The binder covers a mostly helical surface of cytidylate kinase, where two stretches of the chain and a short loop present leucines and isoleucines among charged side chains.

The target sequence is: MQDKLVIAVGGPPGSGKTTVAKLISKRLNLRHISIGALFRKMAEERGLSLIDFSILAQRDPSIDLELDSIAIKEAQKGGVVIDGHAAPWLLKGIAHLRVIVTASKEVRIKRLAERDGKPIDIVREETELRERIERERYLRIYGIDIYDFSNFDLVINSEKFSPEAIAEIIVTALKTLKLI

The starting design, a 93-residue minibinder, is: SPKYYSEKELKKILKENYPELVKEFQSGKISFDEFVKRFAKDLKERNPKIAYQKVIPDEIDGLKYGIIELFDKNDEEIAHILINGLFLKYLNR

Predicted complex (target, then binder):
Amino acid sequence: MQDKLVIAVGGPPGSGKTTVAKLISKRLNLRHISIGALFRKMAEERGLSLIDFSILAQRDPSIDLELDSIAIKEAQKGGVVIDGHAAPWLLKGIAHLRVIVTASKEVRIKRLAERDGKPIDIVREETELRERIERERYLRIYGIDIYDFSNFDLVINSEKFSPEAIAEIIVTALKTLKLI
Amino acid sequence: SPKYYSEKELKKILKENYPELVKEFQSGKISFDEFVKRFAKDLKERNPKIAYQKVIPDEIDGLKYGIIELFDKNDEEIAHILINGLFLKYLNR
Repeated sequence: MQDKLVIAVGGPPGSGKTTVAKLISKRLNLRHISIGALFRKMAEERGLSLIDFSILAQRDPSIDLELDSIAIKEAQKGGVVIDGHAAPWLLKGIAHLRVIVTASKEVRIKRLAERDGKPIDIVREETELRERIERERYLRIYGIDIYDFSNFDLVINSEKFSPEAIAEIIVTALKTLKLI
Repeated sequence: SPKYYSEKELKKILKENYPELVKEFQSGKISFDEFVKRFAKDLKERNPKIAYQKVIPDEIDGLKYGIIELFDKNDEEIAHILINGLFLKYLNR
């Protein structure tokens, strides 16, 4: 099963989803792919800021289609944890477990400001804009509201649970489902 | 294909060559659309390889942005600049 295992870990920016995905990847010896990291790499290759690349992606759906196609292709190979805000929606029918890692907007903005070493008022405005642009993109391209957390296997609050605790919850769920 | 300007390059250009225009925008003296128009016009005037430009103003979720496409005499796009109001608002912070 682990060679075929596919885990999707979603959540908004600053939720802790990538940290959790890395821990699961390491613990279960799975490949790890971050859709957010791929998006940032595409922006860097063009010399664009994340906000500017988000604006470009809104005007050009082929950017998201290419990125999401890569994620789906890698998931079909199995043995992978894929993290990304929309990953649990995109991998419906492919992923064996679809997890949302949540945190309040205020906590996520604080974490992002600390990570980036930027004033919190700037990070708040940038983050709120990026999230609105992303939400509109996924509605337009896929008809998906990425802020509707209904119909997932687990929705876990990263304000309450450490990344290690979240990883343990996920492993326990996989064992209970007899996927590992 | 056209040169895309990085945020770092654009910050440097704006701070070094357009500090007054940035101040006019940040103080509210001119609109974002007027800023982009004047910036694009000056870029064309400073570079003889630029034959003409297209300035595409737009808005996403209340954020104004503009695309400046710069073309040579052979109708080839040599530069592509995306600039947004949030970037200009916080340029000096």

The binder's strands lie across target Ile55, Leu129 and Ile133, with polar contacts to Asp52 and Arg59. Its third helix and tail meet the target from Asp121 to Glu126, and a loop reaches target Arg132. All structures here, and every verdict on whether binding rises or falls, come from computation rather than measurement. Each step makes substitutions in the template, meaning the best binder so far.

Step 1 combines Tyr65→Phe, Ile67→Val and Arg93→Glu. Tyr65 rests on target Ile55 and Arg59 and hydrogen-bonds to the latter, which Ile67 also touches. Arg93 forms a salt bridge with target Asp121 and leans on Ile122. Predicted binding is greatly reduced, and the variant cannot be placed reliably. Losing the hydroxyl and putting a carboxylate beside target Asp121 are both plausible causes.

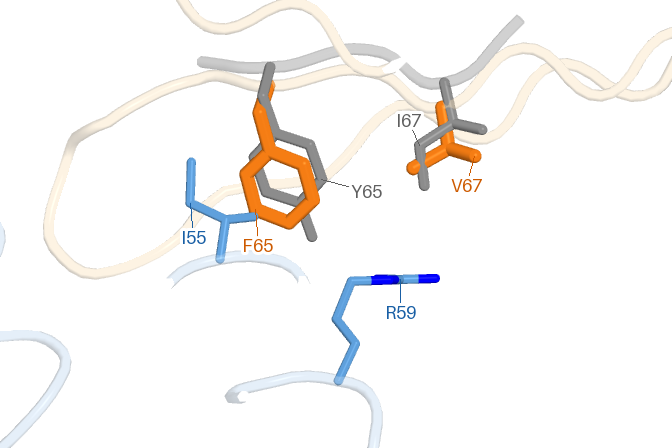
Tyr65→Phe and Ile67→Val near target Ile55 and Arg59, with old side chains gray, new ones orange and target residues blue. The close-ups each come from a single predicted structure, whose polar contacts are dashed; the description keeps to bonds found in a majority of the models.

Step 2 pairs Tyr65→Val, at the contact with target Ile55 and Arg59, with Asn84→Tyr, replacing a hydrogen-bond partner of target Asp52. The pair is predicted to impair binding severely, and no dependable complex emerges. Valine cannot supply the tyrosine's hydrogen bond, and a ring may fit poorly where the small amide sat.

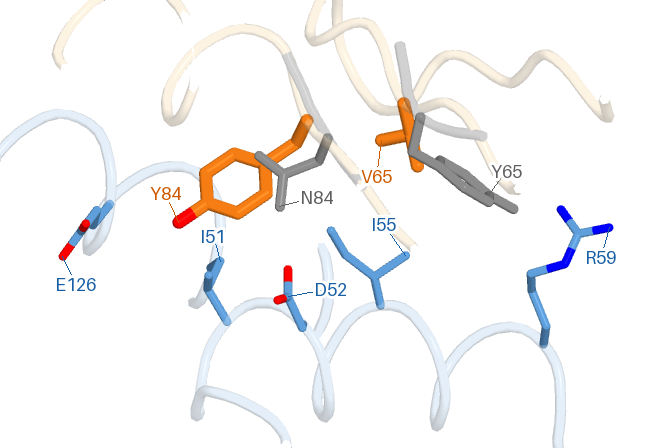
Asn84→Tyr and Tyr65→Val with target Asp52, Ile55 and Arg59.

Step 3 alters the same contacts to target Ile55, Arg59 and Asp52 through Tyr65→Phe and Asn84→Arg. Predicted binding falls sharply, leaving the binder's position uncertain. Arginine could in principle pair with the aspartate, so either its length is unsuitable or any benefit is outweighed by the missing hydroxyl.

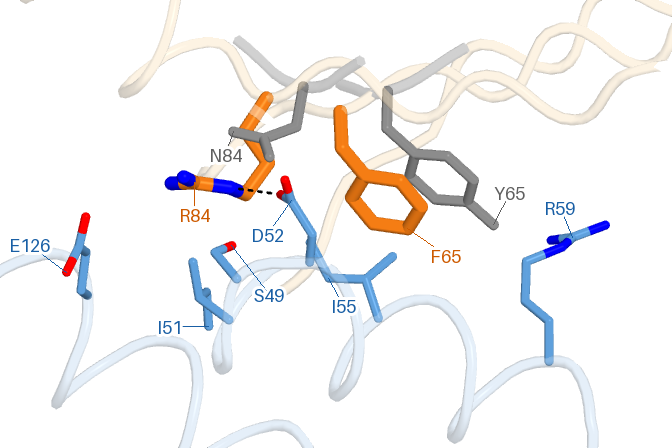
Asn84→Arg and Tyr65→Phe with target Asp52, Ile55 and Arg59.

Step 4 brings Asp61→Gly, Glu77→Asn and Gly85→Ala. Asp61, in a loop, lies against target Arg132 in a salt bridge, while Glu77 in another loop and Gly85 in the third helix have no lasting target contact. Predicted binding is improved, and this becomes the template. Gly61 holds target Arg132 through a backbone hydrogen bond, and the other two still make no steady contact. Glycine may let the loop settle more comfortably, or alanine may stabilize the helix, but their shares cannot be separated.

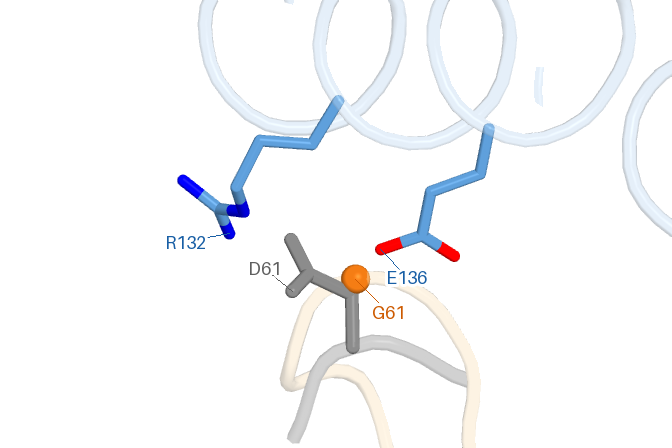
Asp61→Gly beside target Arg132 and Glu136.

Step 5 makes Gly61→Leu, Asn84→Tyr and Leu86→Tyr. Gly61 and Asn84 hydrogen-bond to target Arg132 and Asp52 respectively, and Leu86 nestles against target Glu125, Glu126 and Leu129. The set is predicted to impair binding greatly, with no trustworthy arrangement of the partners. All three residues grow, so crowding is a reasonable guess.

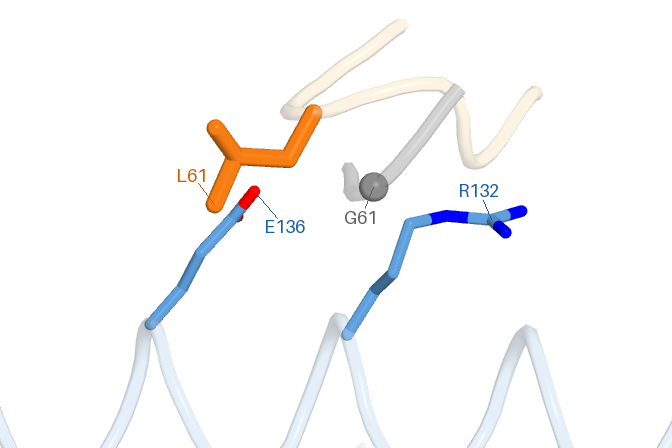
Gly61→Leu, laid onto the template's pose, with target Arg132 and Glu136.

In step 6, Tyr65→Thr replaces the ring on target Ile55 and Arg59, and Lys89→Arg changes the salt-bridge partner of target Glu125. Predicted binding is reduced. Arg89 keeps the bridge, but Thr65 reaches only target Ile55. Elsewhere, binder Tyr4 gains target Leu48, and binder Ile60 picks up target Ile55 as binder Leu82 loses it. The lost hold on target Arg59 seems the likeliest cost.

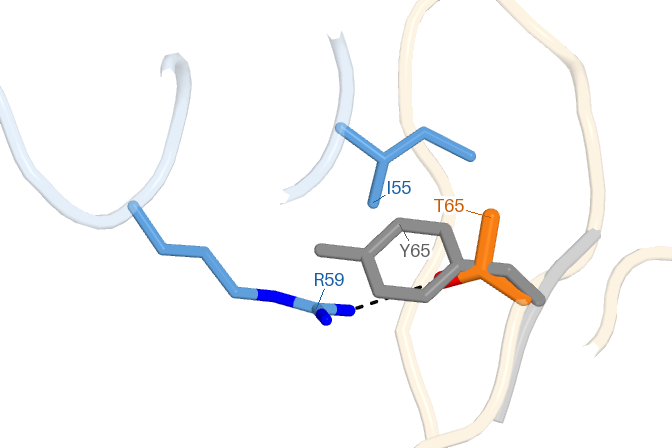
Tyr65→Thr with target Ile55 and Arg59.

Step 7 introduces Glu7→Val, Gly61→Ser and Arg93→Ser. Glu7, in the first helix, shares a main-chain hydrogen bond with target Gly47. Gly61 bonds to target Arg132, and Arg93 engages target Asp121 and Ile122. Predicted binding is much reduced, and the new contacts cannot be read with confidence. Serine cannot replace the tail's salt bridge, though the other substitutions may also disturb backbone contacts.

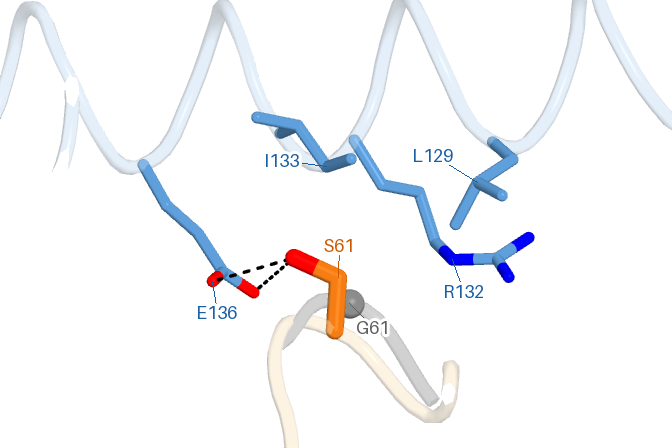
Gly61→Ser among target Leu129, Arg132, Ile133 and Glu136.

Step 8 consists of Glu7→Lys, Ile60→Val and Leu82→Met. Glu7 has its backbone bond to target Gly47. On the strands, Ile60 touches target Gln58 and Ile133, and Leu82 touches target Asp52 and Ile55. Together they are predicted to impair binding. Lys7 trades its bond for a salt bridge to target Asp52, while Val60 and Met82 keep their partners and add target Ile55 and Leu56 respectively. These contacts do not readily explain the decline.

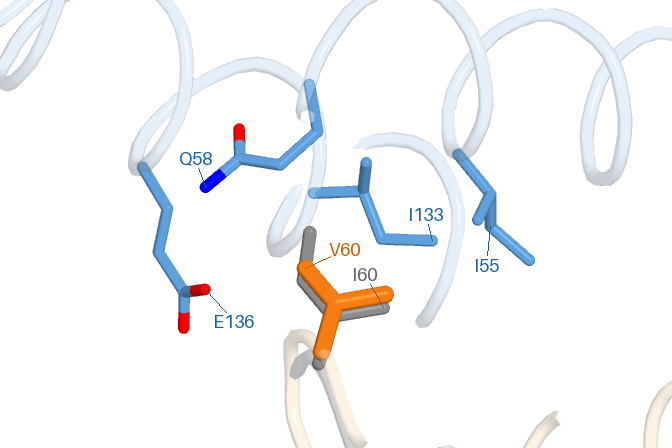
Ile60→Val with target Ile55, Gln58 and Ile133.

Step 9 applies Tyr65→Phe, Asn84→Phe and Arg93→Glu to the polar partners of target Arg59, Asp52 and Asp121. Predicted binding drops steeply, and no convincing placement remains. Neither phenylalanine side chain can make the old hydrogen bond, and the glutamate probably repels the target's acidic helix.

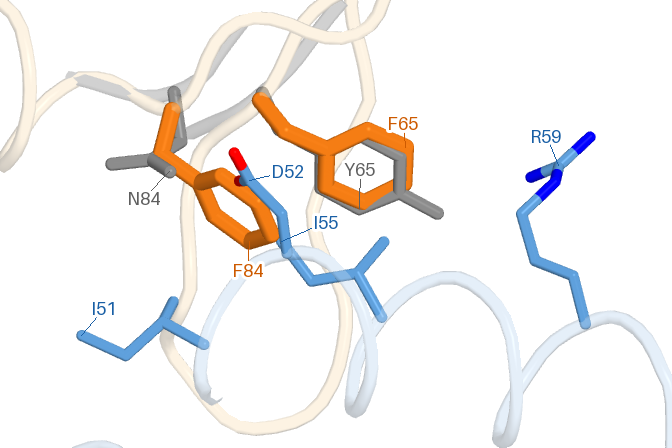
Asn84→Phe and Tyr65→Phe, laid onto the template's pose, with target Asp52, Ile55 and Arg59.

Step 10 couples Ser6→Gln, in the loop touching target Gly47, with Leu82→Lys, over target Asp52 and Ile55. Predicted binding is greatly reduced, and the complex is poorly defined. Lysine may pay for burying its charge against the isoleucine, despite the nearby aspartate, or glutamine may crowd the target's loop.

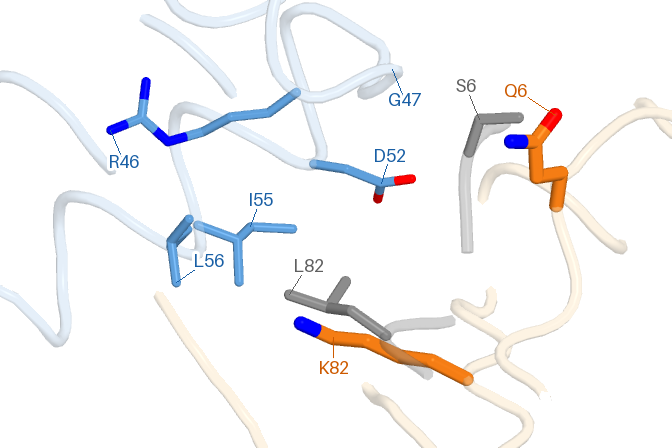
Leu82→Lys and Ser6→Gln with target Gly47, Asp52, Ile55 and Leu56.

Step 11 makes Ile67→Val, Tyr90→Val and Arg93→Gln. Ile67 flanks target Arg59, Tyr90 covers target Ile122 and Glu125 and hydrogen-bonds to the latter, and Arg93 meets target Asp121 and Ile122. The combination is predicted to impair binding severely, with no reliable geometry. Shortening both residues over target Ile122 probably uncovers it while giving up the polar links on either side.

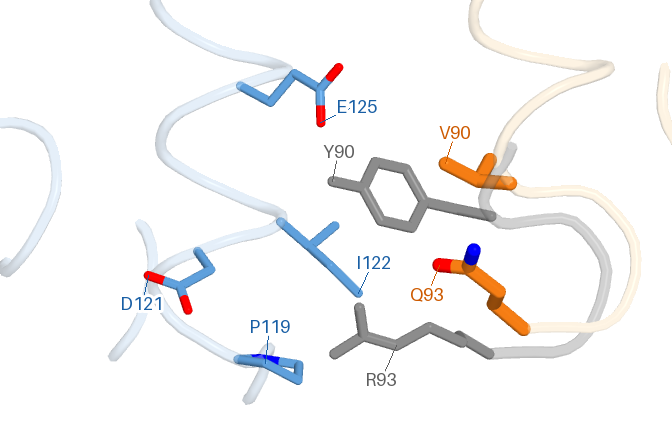
Tyr90→Val and Arg93→Gln with target Asp121, Ile122 and Glu125.

Step 12 changes the second strand with Leu63→Tyr and Tyr65→Gln. Leu63 sits on target Leu129, and Tyr65 on target Ile55 and Arg59. Predicted binding is far lower, and the binder finds no clear seat. Exchanging a compact leucine for a ring, and a ring for a flexible amide, may spoil the strand's hydrophobic fit.

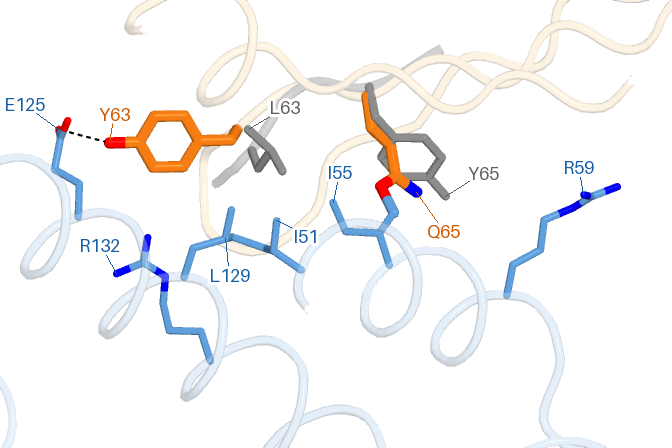
Leu63→Tyr and Tyr65→Gln with target Ile55, Arg59 and Leu129.

Step 13 brings Gly61→Glu, Leu82→Arg and Tyr90→Trp. Gly61 bonds to target Arg132, Leu82 lies on target Asp52 and Ile55, and Tyr90 on target Ile122 and Glu125. Predicted binding is reduced. Glu61 keeps the backbone bond and leans on target Arg132 and Ile133, Arg82 leaves target Ile55 for Leu48, and Trp90 covers target Asp121 and Ile122 while still bonding to Glu125. The cost may lie partly elsewhere: binder Tyr65 and Ile67 stop pressing against target Arg59, and binder Glu7 loses target Gly47.

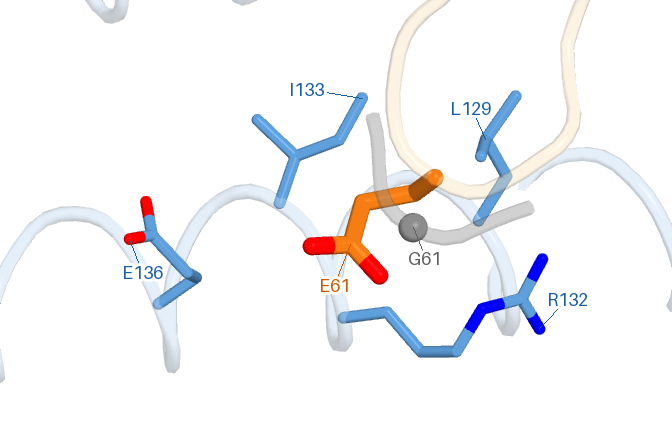
Gly61→Glu among target Leu129, Arg132, Ile133 and Glu136.

Step 14 combines Ser1→Gly, Asn17→Glu and Asn84→Arg. Only Asn84 has a steady partner, target Asp52. Predicted binding is greatly reduced, with no credible bound arrangement. Suspicion falls on position 84, where every larger residue tried accompanies a large loss, although none is tested alone.

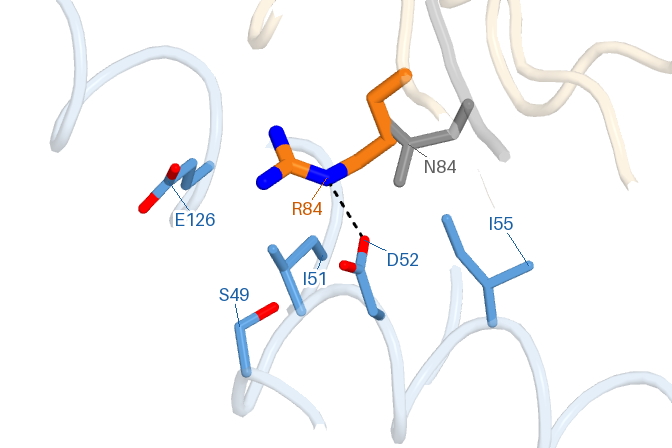
Asn84→Arg with target Ser49, Ile51, Asp52 and Ile55.

Step 15 pairs Tyr5→Leu with Lys37→Glu. Tyr5, in the N-terminal loop, only grazes target Leu48, and Lys37, in the second helix, has no persistent target contact. Predicted binding is greatly improved, and both substitutions are kept. Leu5 still just brushes target Leu48 and Glu37 gains no steady partner, so their contacts do not explain the gain. An effect on the binder's own conformation is possible.

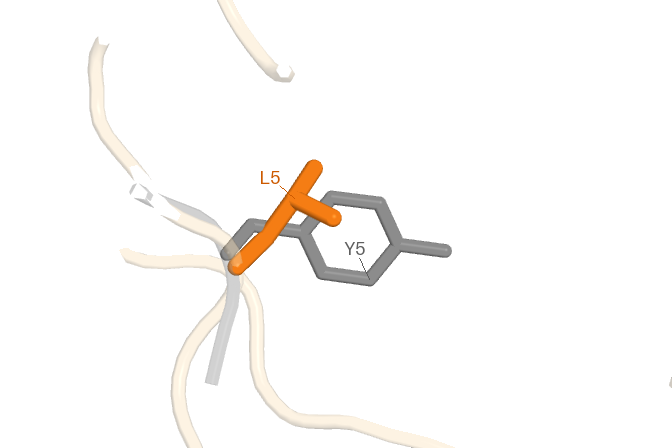
Tyr5→Leu, with no target residue near enough to be drawn.

The best design comes from step 15 and carries Tyr5→Leu, Lys37→Glu, Asp61→Gly, Glu77→Asn and Gly85→Ala. It is predicted to bind far better than the start, through a confidently modelled interface in which binder Tyr4 lies on target Leu48 and Leu56, and the backbone of binder Gly61 bonds to target Arg132 and Glu136.

Its sequence is: SPKYLSEKELKKILKENYPELVKEFQSGKISFDEFVERFAKDLKERNPKIAYQKVIPDEIGGLKYGIIELFDKNDENIAHILINALFLKYLNR

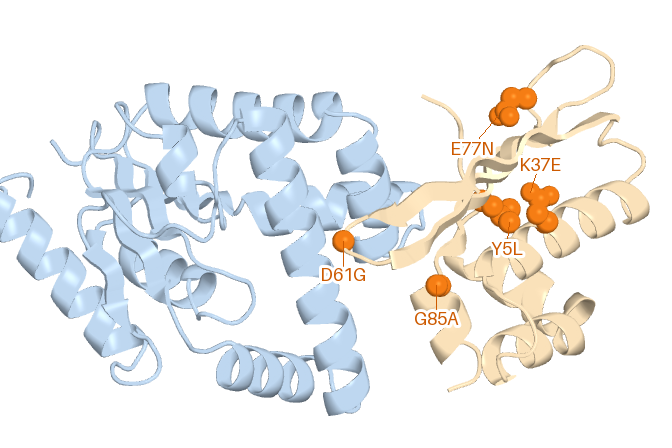
The whole final complex, with the target pale blue, the binder pale orange and side chains that differ from the start as orange spheres.

For this target, the predictions favor aliphatic side chains on the exposed hydrophobic residues: binder Ile60 on target Ile133, binder Leu63 and Leu86 on target Leu129, and binder Leu82 on target Ile55 and Leu56. Target Arg59 is best served by the binder's Tyr65, with both ring and hydroxyl, supported by Ile67 and a salt bridge from Asp58. Target Asp52 suits a small amide at binder position 84, and target Arg132 a glycine backbone at 61. Along target Asp121, Ile122 and Glu125, the favored arrangement is a tyrosine between positive charges, supplied by binder Lys89, Tyr90 and Arg93.

The predictions argue against replacing binder Tyr65, adding bulk at 84, putting positive charge at 82 or removing it from 93, though each lesson rests on combined substitutions. Extra contacts alone are no assurance of progress, and the predicted gains come with the central side chains intact and changes made at or beyond the edge of the interface.